Reshaping a minibinder against a phage protein

The target was a phage protein, possibly a single domain of it, with this sequence: MTTTKISICNMALNQIGAKSIQSFDDHTDNARRCAVLYDQTRKALLRMHPWSCAKKRTQLAPVSTHPVFDYAHAFRLPSDFVRLYSTGSTNFEIENNHILSNLNVINLTYIYDNNNEDTWDSLLVEAMTYYMAHKLGKAITGSNAESDSAWQSLQMLLKQARAINGQERPSQDFSSNYESSLIGVRY

Its binding site was mostly helical, with some strands and loops, and mixed aromatic and other nonpolar side chains with many lysines and arginines. The binder, 66 residues long, faced it with two helices and a short tail, and began as: DDDDEEDEEDEEEQKEQAKENKKNVQMLKDDFEDFMQHRREQGGDDEELEEAAEDFKEMMKSILQV

This is the structural model for those sequences.
């Protein structure tokens, strides 16, 4: 049950009724299409939502050049940066792949290009399956039906994910109430 | 010519990252427009299309406010 690039591709292929692959190097059209699409699709998907399994922290120091005005320092974004989560500050801008700030250190939390699918949670795996099915569906089946259905499923999943994040805490925790009950006994 | 050859390499890497980011955003826009076109051709109702467009707009706000 290890999630891999191939297992995700095969879940997507199965959803559109197409033949599975064994590797990106197979001499089949399905393998070629997956190999061409996979990395770009992953990076686009990781940009769409602040996925918890792709969250990373780092501390940035300023580069030697500085902004012309408004800010004292510029900080280079990491090479695996996909999306901002937090800078620990409210007074910053992002410009030309740098963070501009008056702070002399940025405690950056960000979404990175997590290329290790066995660390993904099930929500991200499901989303990637839908997005790959969307991209593959018309090209392989000659029909829009599976491609459109996959897109709708992806958007519904993302809408639900955004609603949970907007509540600040996932409504978590019916079963974690046991741990909360232990803490609540102390109250 | 400056003696800032590492700065030139770093600047080029930054340009390539920005170019890839634009390509990924454009790919997402293209995917959405293709979906909307297909739904119009299949007779999707106005409420469905309007809701899909609004959901996409909210997602794009989230992406572009990096």
């Amino acid at each position: 049950m290890t999630t891999t690039k191939i297992s995700i591709c095969n879940m997507a292929l199965n959803q559109i009724g197409a033949k599975s692959i064994q590797s990106f190097d197979d001499h089949t059209d399905n393998a070629r299409r997956c190999a061409v699409l996979y990395d770009q699709t992953r990076k686009a998907l990781l940009r769409m939502h602040p996925w918890s399994c792709a969250k990373k922290r780092t501390q940035l120091a300023p580069v030697s050049t500085h902004p012309v005005f408004d800010y004292a320092h510029a900080f280079r974004l990491p090479s695996d940066f996909v999306r901002l989560y937090s800078t620990g500050s409210t007074n910053f801008e992002i410009e030309n792949n740098h963070i501009l700030s008056n702070l002399n250190v940025i405690n950056l939390t960000y979404i990175y290009d997590n290329n290790n699918e066995d660390t993904w949670d099930s929500l991200l795996v499901e989303a990637m399956t839908y997005y790959m099915a969307h991209k593959l569906g018309k090209a392989i089946t000659g029909s829009n039906a599976e491609s459109d259905s996959a897109w709708q499923s992806l958007q519904m999943l993302l809408k639900q994910a955004r609603a949970i994040n907007g509540q600040e805490r996932p409504s978590q925790d019916f079963s974690s109430n046991y741990e909360s009950s232990l803490i609540g006994v102390r109250y | 010519d400056d003696d800032d050859e590492e700065d030139e390499e770093d600047e080029e890497e930054q340009k390539e990252q920005a170019k890839e980011n634009k390509k990924n955003v454009q790919m997402l826009k293209d995917d959405f427009e293709d979906f909307m076109q297909h739904r119009r051709e299949q007779g999707g109702d106005d409420e469905e299309l309007e809701e899909a467009a609004e959901d996409f707009k909210e997602m794009m706000k989230s992406i572009l406010q990096v």

The structures here were computed, and every change in binding was a prediction rather than a measurement. Each design was made from the best one so far, called the reference, and compared with it.

1. Phe32Asn replaced a ring in the binder's first helix that rested against the target's Trp151. The bottom line was greatly improved predicted binding, and this design became the reference. Asn32 still lay against Trp151 and also hydrogen-bonded to it. A small amide probably suited this spot because it could both touch the tryptophan and give it a polar partner.

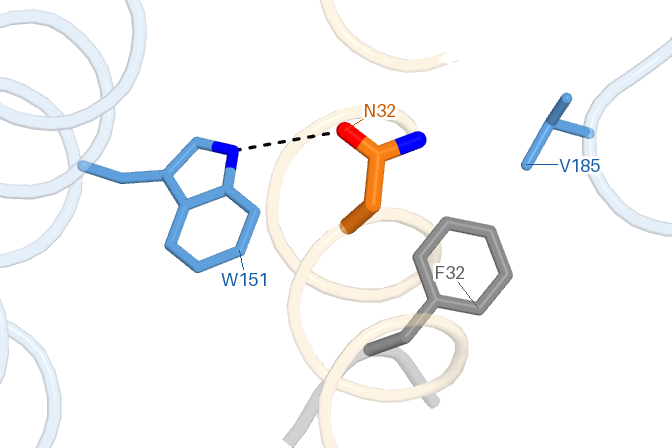
Phe32Asn beside the target's Trp151 and Val185, with the old side chain gray, the new one orange and target residues blue. The close-ups each come from a single predicted structure, whose polar contacts are dashed; a bond that most other predictions lack is treated as absent in the text.

2. Ile63Val and Val66Phe changed the binder's far end, where Ile63 leaned on the target's Arg47 and Met48, and Val66 only grazed its Leu84, Phe92 and Ile94. With both made, the binder was predicted to bind better, and both were kept. Val63 stayed on Met48 and made a backbone hydrogen bond to Arg47, while Phe66 settled against the target's Phe81 and Ile94. The larger ring plausibly covered this nonpolar patch more fully, though the pair shared the credit.

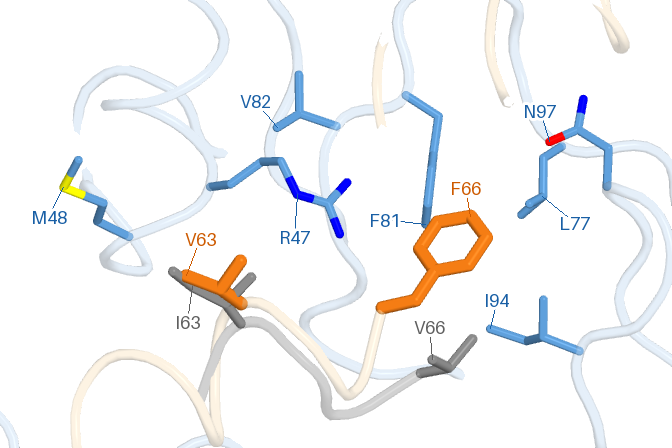
Val66Phe and Ile63Val near the target's Arg47, Met48, Phe81 and Ile94, with the old binder laid onto the new pose.

3. The binder was altered by Asn24His, at a first-helix residue that hydrogen-bonded to the target's Gln40 and touched its Ala44. The modelled grip tightened, and the mutation was carried forward. His24 preserved both contacts and also reached the target's Lys43, suggesting that the ring added packing surface without giving up the polar interaction.

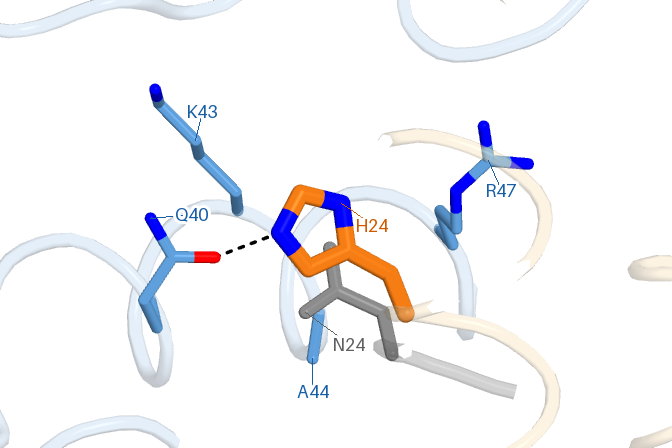
Asn24His with the target's Gln40, Lys43, Ala44 and Arg47.

4. Two changes were made to the first helix: Met27Tyr and Leu28Met. Both old residues touched the target's Ala44 and Tyr131, with Met27 also reaching its Lys135 and Leu28 its Met48. The predicted outcome was a steep decline in binding, so the reference stood. The variant could not be placed reliably on the target. A bulky tyrosine may have crowded the interface, or leucine's branched shape may have been missed.

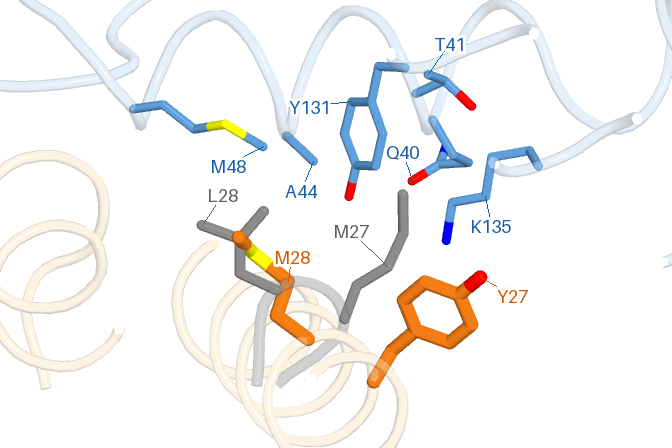
Met27Tyr and Leu28Met laid onto the reference pose, near the target's Ala44, Met48, Tyr131 and Lys135.

5. Under evaluation next were Phe35Asp and Glu58Lys. Phe35, in the first helix, lay across the target's Asp148, Trp151 and Gln152, while Glu58, in the second, met its Arg162. The result was a far looser predicted binder than the reference and was dropped. No trustworthy pose emerged, but each mutation would have brought like charges together, and the first also removed an aromatic surface.

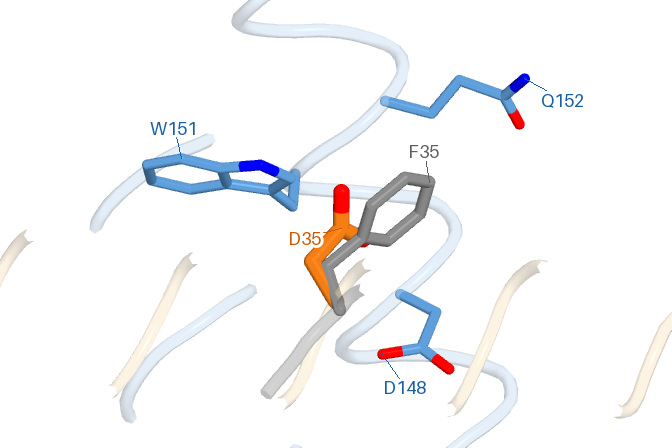
Phe35Asp laid onto the reference pose, by the target's Asp148, Trp151 and Gln152.

6. Glu13Arg and Asp31Glu both fell in the first helix. Glu13 had no lasting target contact, whereas Asp31 hydrogen-bonded to the target's Tyr131 and His134, touched its Trp151 and formed a salt bridge with its Lys135. Introducing the pair left predicted affinity about the same, and neither was kept. Arg13 found no partner, and Glu31 retained the hydrogen bonds and salt bridge, so the site apparently had room for a longer acid.

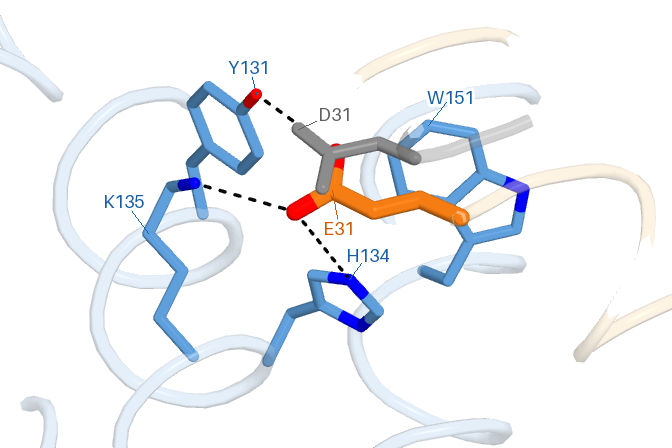
Asp31Glu among the target's Tyr131, His134, Lys135 and Trp151.

7. Ala18Gly changed a first-helix residue that brushed the target's Asn97, and Phe56Trp a second-helix residue that pressed on its Trp151. The upshot was poorer predicted binding, and the pair was set aside. Trp56 still met Trp151, but Gly18 made no stable contact, and the binder's Asp10 and Gln14 lost hold of the target's Arg76. Glycine may have destabilized the helix, or the larger ring may have fitted less well.

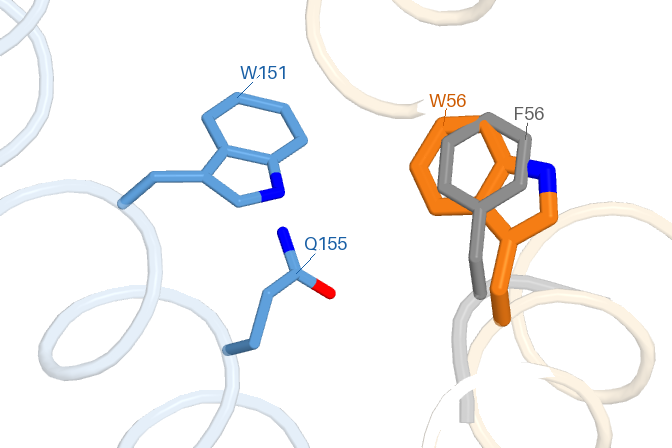
Phe56Trp next to the target's Trp151 and Gln155.

8. Gln14Ala shortened a first-helix side chain that lay against the target's Arg76 and Asn97. With this mutation made, the binder was expected to bind about equally well, and the reference stayed. Ala14 only skimmed the target's Asn96 and Asn97, implying that the glutamine's packing had contributed little.

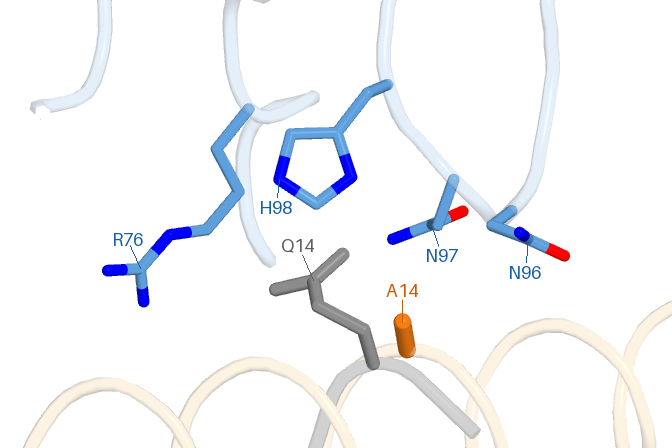
Gln14Ala with the target's Arg76, Asn96, Asn97 and His98.

9. The binder was altered by Glu13Gly, at a position without a regular target partner, and Asn32Val, at one that touched and hydrogen-bonded to the target's Trp151. Its computed grip loosened sharply, and both were discarded. Val32 kept the packing but not the hydrogen bond, and Gly13 remained unengaged. The missing bond may have mattered, though glycine and valine are also both poor helix formers.

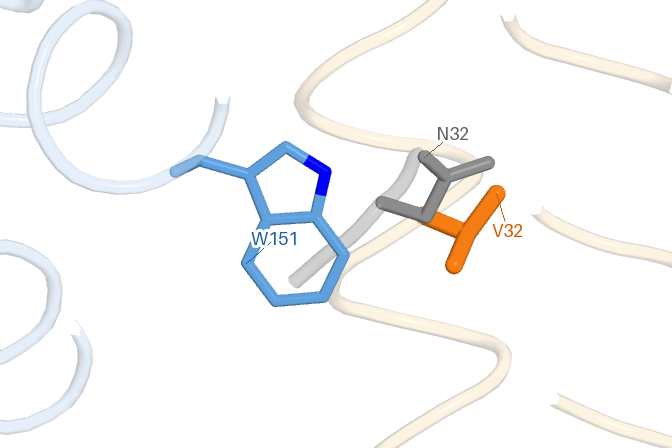
Asn32Val beside the target's Trp151.

10. One change was made near the start of the first helix: Glu6Tyr, where the glutamate had no persistent target contact. The predicted outcome was essentially no change in binding, and it was not adopted. Tyr6 made only glancing contact with the target's Val63 and Arg76, probably burying too little of its ring to matter.

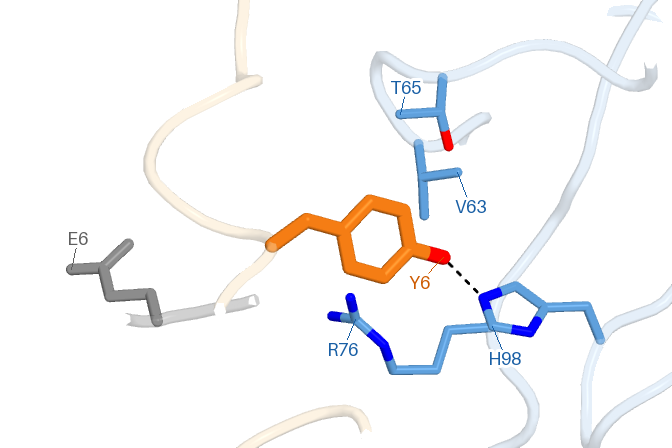
Glu6Tyr near the target's Val63 and Arg76, with the old binder laid onto the new pose.

11. Next to be evaluated was Asn21His, at a first-helix residue that touched and hydrogen-bonded to the target's Arg47. The resulting binder was predicted to be about as tight as the reference, which remained in place. His21 reproduced both interactions, so one polar side chain seemed simply to stand in for the other.

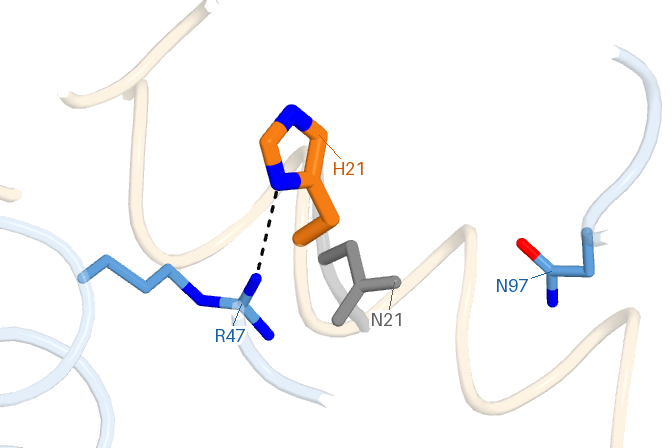
Asn21His with the target's Arg47 and Asn97.

12. Asp31Asn neutralized the binder acid that engaged the target's Tyr131, His134, Lys135 and Trp151, while Phe35Pro removed the ring lying on its Asp148, Trp151 and Gln152. Introducing them greatly lowered predicted affinity, and neither was retained. There was no dependable pose to inspect. Asparagine cannot form a salt bridge and proline tends to break helices, so either could have been responsible.

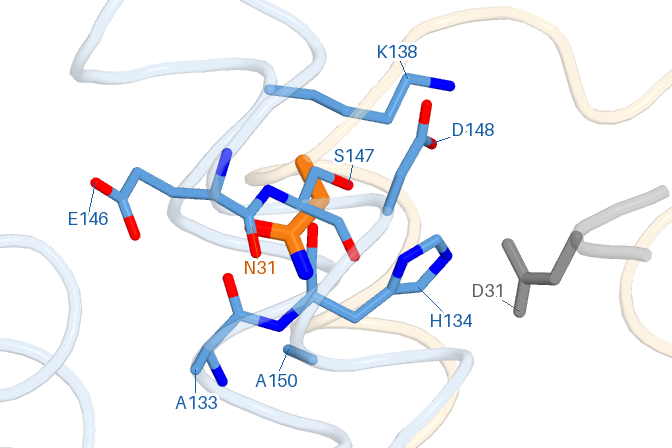
Asp31Asn laid onto the reference pose, with the target's His134, Lys138 and Asp148.

13. Asp34Leu replaced a first-helix acid salt-bridged to the target's Lys138, and Phe56His changed the second-helix ring resting on its Trp151. The bottom line was much poorer predicted binding, leaving the reference unchanged. The binder's placement was too uncertain to read contacts from, but a lost charge pair and a more polar neighbor for Trp151 were both plausible costs.

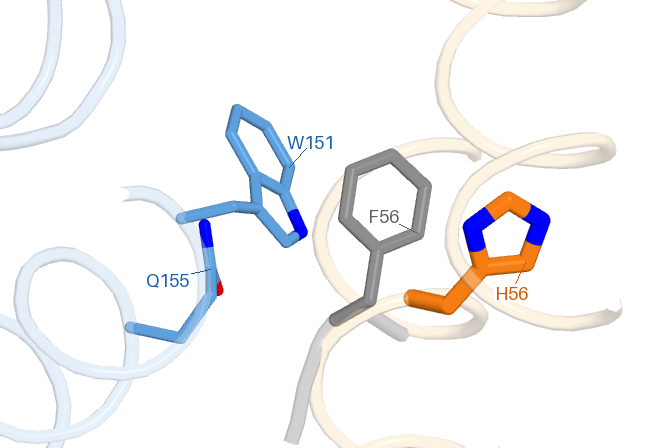
Phe56His laid onto the reference pose, beside the target's Trp151 and Gln155.

14. Glu13Ala trimmed a first-helix side chain that had no firm contact with the target. Once it was made, the binder was predicted to bind about as well as before, and it was not kept. Ala13 was likewise unengaged. This suggested that losing the glutamate was not in itself the problem in design 9.

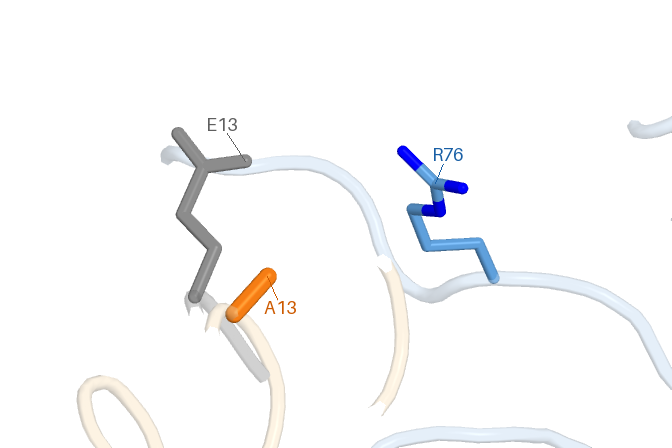
Glu13Ala with the target's Arg76.

15. The first helix was altered by Gln14Glu and Gln17Leu. Gln14 touched the target's Arg76 and Asn97, while Gln17 met its Ser79 and hydrogen-bonded to its Asn97 and Pro78 backbone. The modelled grip stayed much as it was, and the pair was not adopted. Glu14 gained a salt bridge to Arg76 and hydrogen bonds to the target's Asn97 and His98, but Leu17 kept only Ser79. Gains and losses may have cancelled.

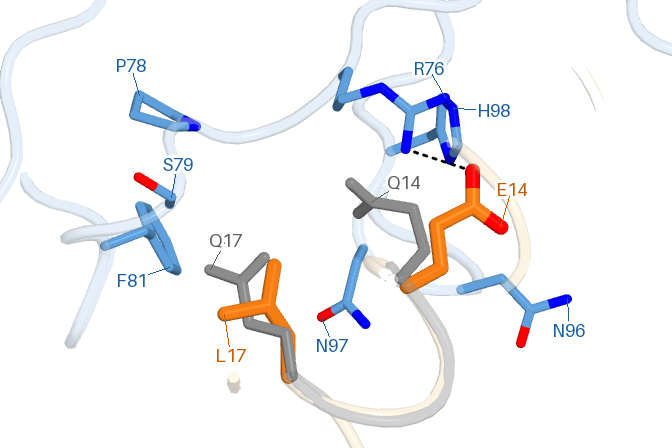
Gln14Glu and Gln17Leu among the target's Arg76, Pro78, Ser79, Asn97 and His98.

16. Two changes were made to the binder: Asn21Ile, where asparagine hydrogen-bonded to the target's Arg47, and Phe35Trp, where phenylalanine covered its Asp148, Trp151 and Gln152. The predicted outcome was an improvement in binding, making this the reference. The pose shifted, with Ile21 resting on Arg47 and the binder's Leu28 reaching Trp151. Trp35 kept the old ring's partners and added a hydrogen bond to the Asp148 backbone. Tryptophan's ability to both pack and donate a hydrogen bond may have helped, although neither mutation was tested alone.

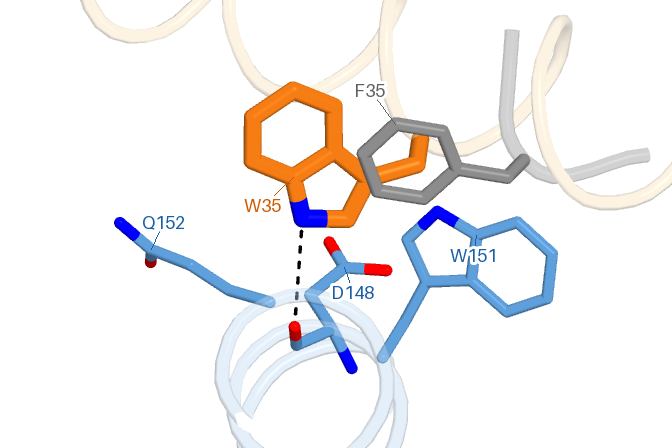
Phe35Trp against the target's Asp148, Trp151 and Gln152.

17. Under evaluation here was Phe66Val, which restored the tail's original residue. Phe66 lay against the target's Ile94, Phe174 and Tyr178 and shared a backbone hydrogen bond with its Leu84. The result was a looser predicted binder than the reference, so Phe66 stayed. The pose moved, and Val66 touched the target's Phe81, Arg83 and Ile94. This single reversal supported the idea that the large ring was useful in its own right.

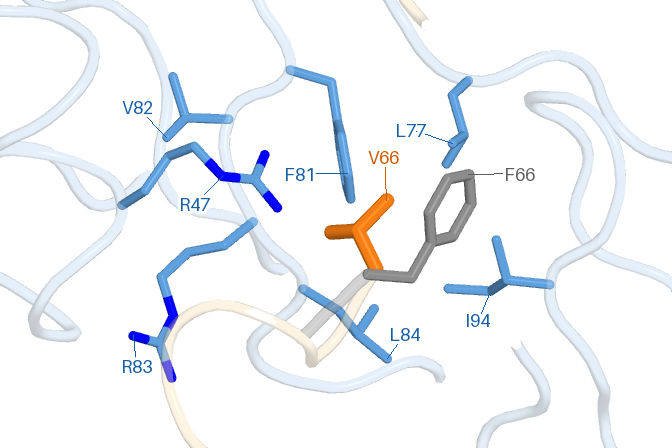
Phe66Val near the target's Phe81, Arg83, Leu84 and Ile94.

The best overall was design 16, which carried Asn21Ile, Asn24His, Phe32Asn, Phe35Trp, Ile63Val and Val66Phe. It was predicted to bind far better than the start, with a confidently modelled interface. Its sequence was: DDDDEEDEEDEEEQKEQAKEIKKHVQMLKDDNEDWMQHRREQGGDDEELEEAAEDFKEMMKSVLQF

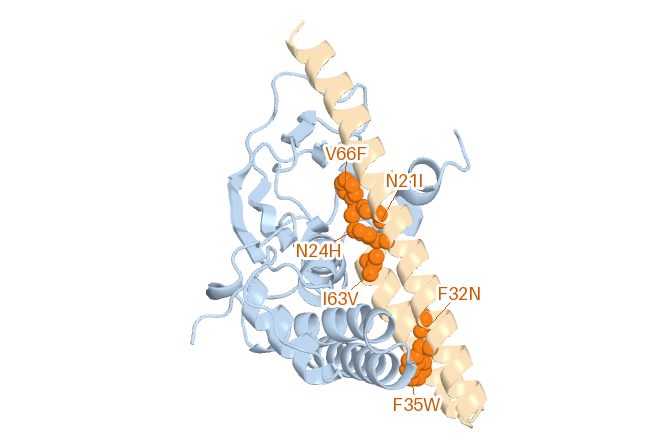
The whole final complex, with the target pale blue, the binder pale orange and side chains that differ from the start as orange spheres.

The predictions favored a binder that surrounded the target's Trp151, using Leu28, an acid at 31, and aromatic rings at 35 and 56. They also favored asparagine over phenylalanine at binder position 32 and histidine over asparagine at 24, although neither was among the main contacts in the final pose. Around the target's Arg47 and Met48, the best design placed nonpolar Ile21, Met59 and Val63, and its tail did better with phenylalanine than valine against the target's Ile94, Phe174 and Tyr178. Binder acids completed the interface, with Glu6 and Asp10 pairing with the target's Arg76, and Glu51 and Asp55 with its Lys159. Binder positions 6, 13 and 14 had each tolerated a single substitution.

The evidence on what to avoid came mostly from paired mutations, so individual blame remained uncertain. The predictions disfavored designs that put glycine or proline in the first helix, removed the acid at 31 or 34, set like charges against the target's Asp148 and Arg162, reshaped Met27 and Leu28 together, or replaced Phe56 with a larger or more polar ring.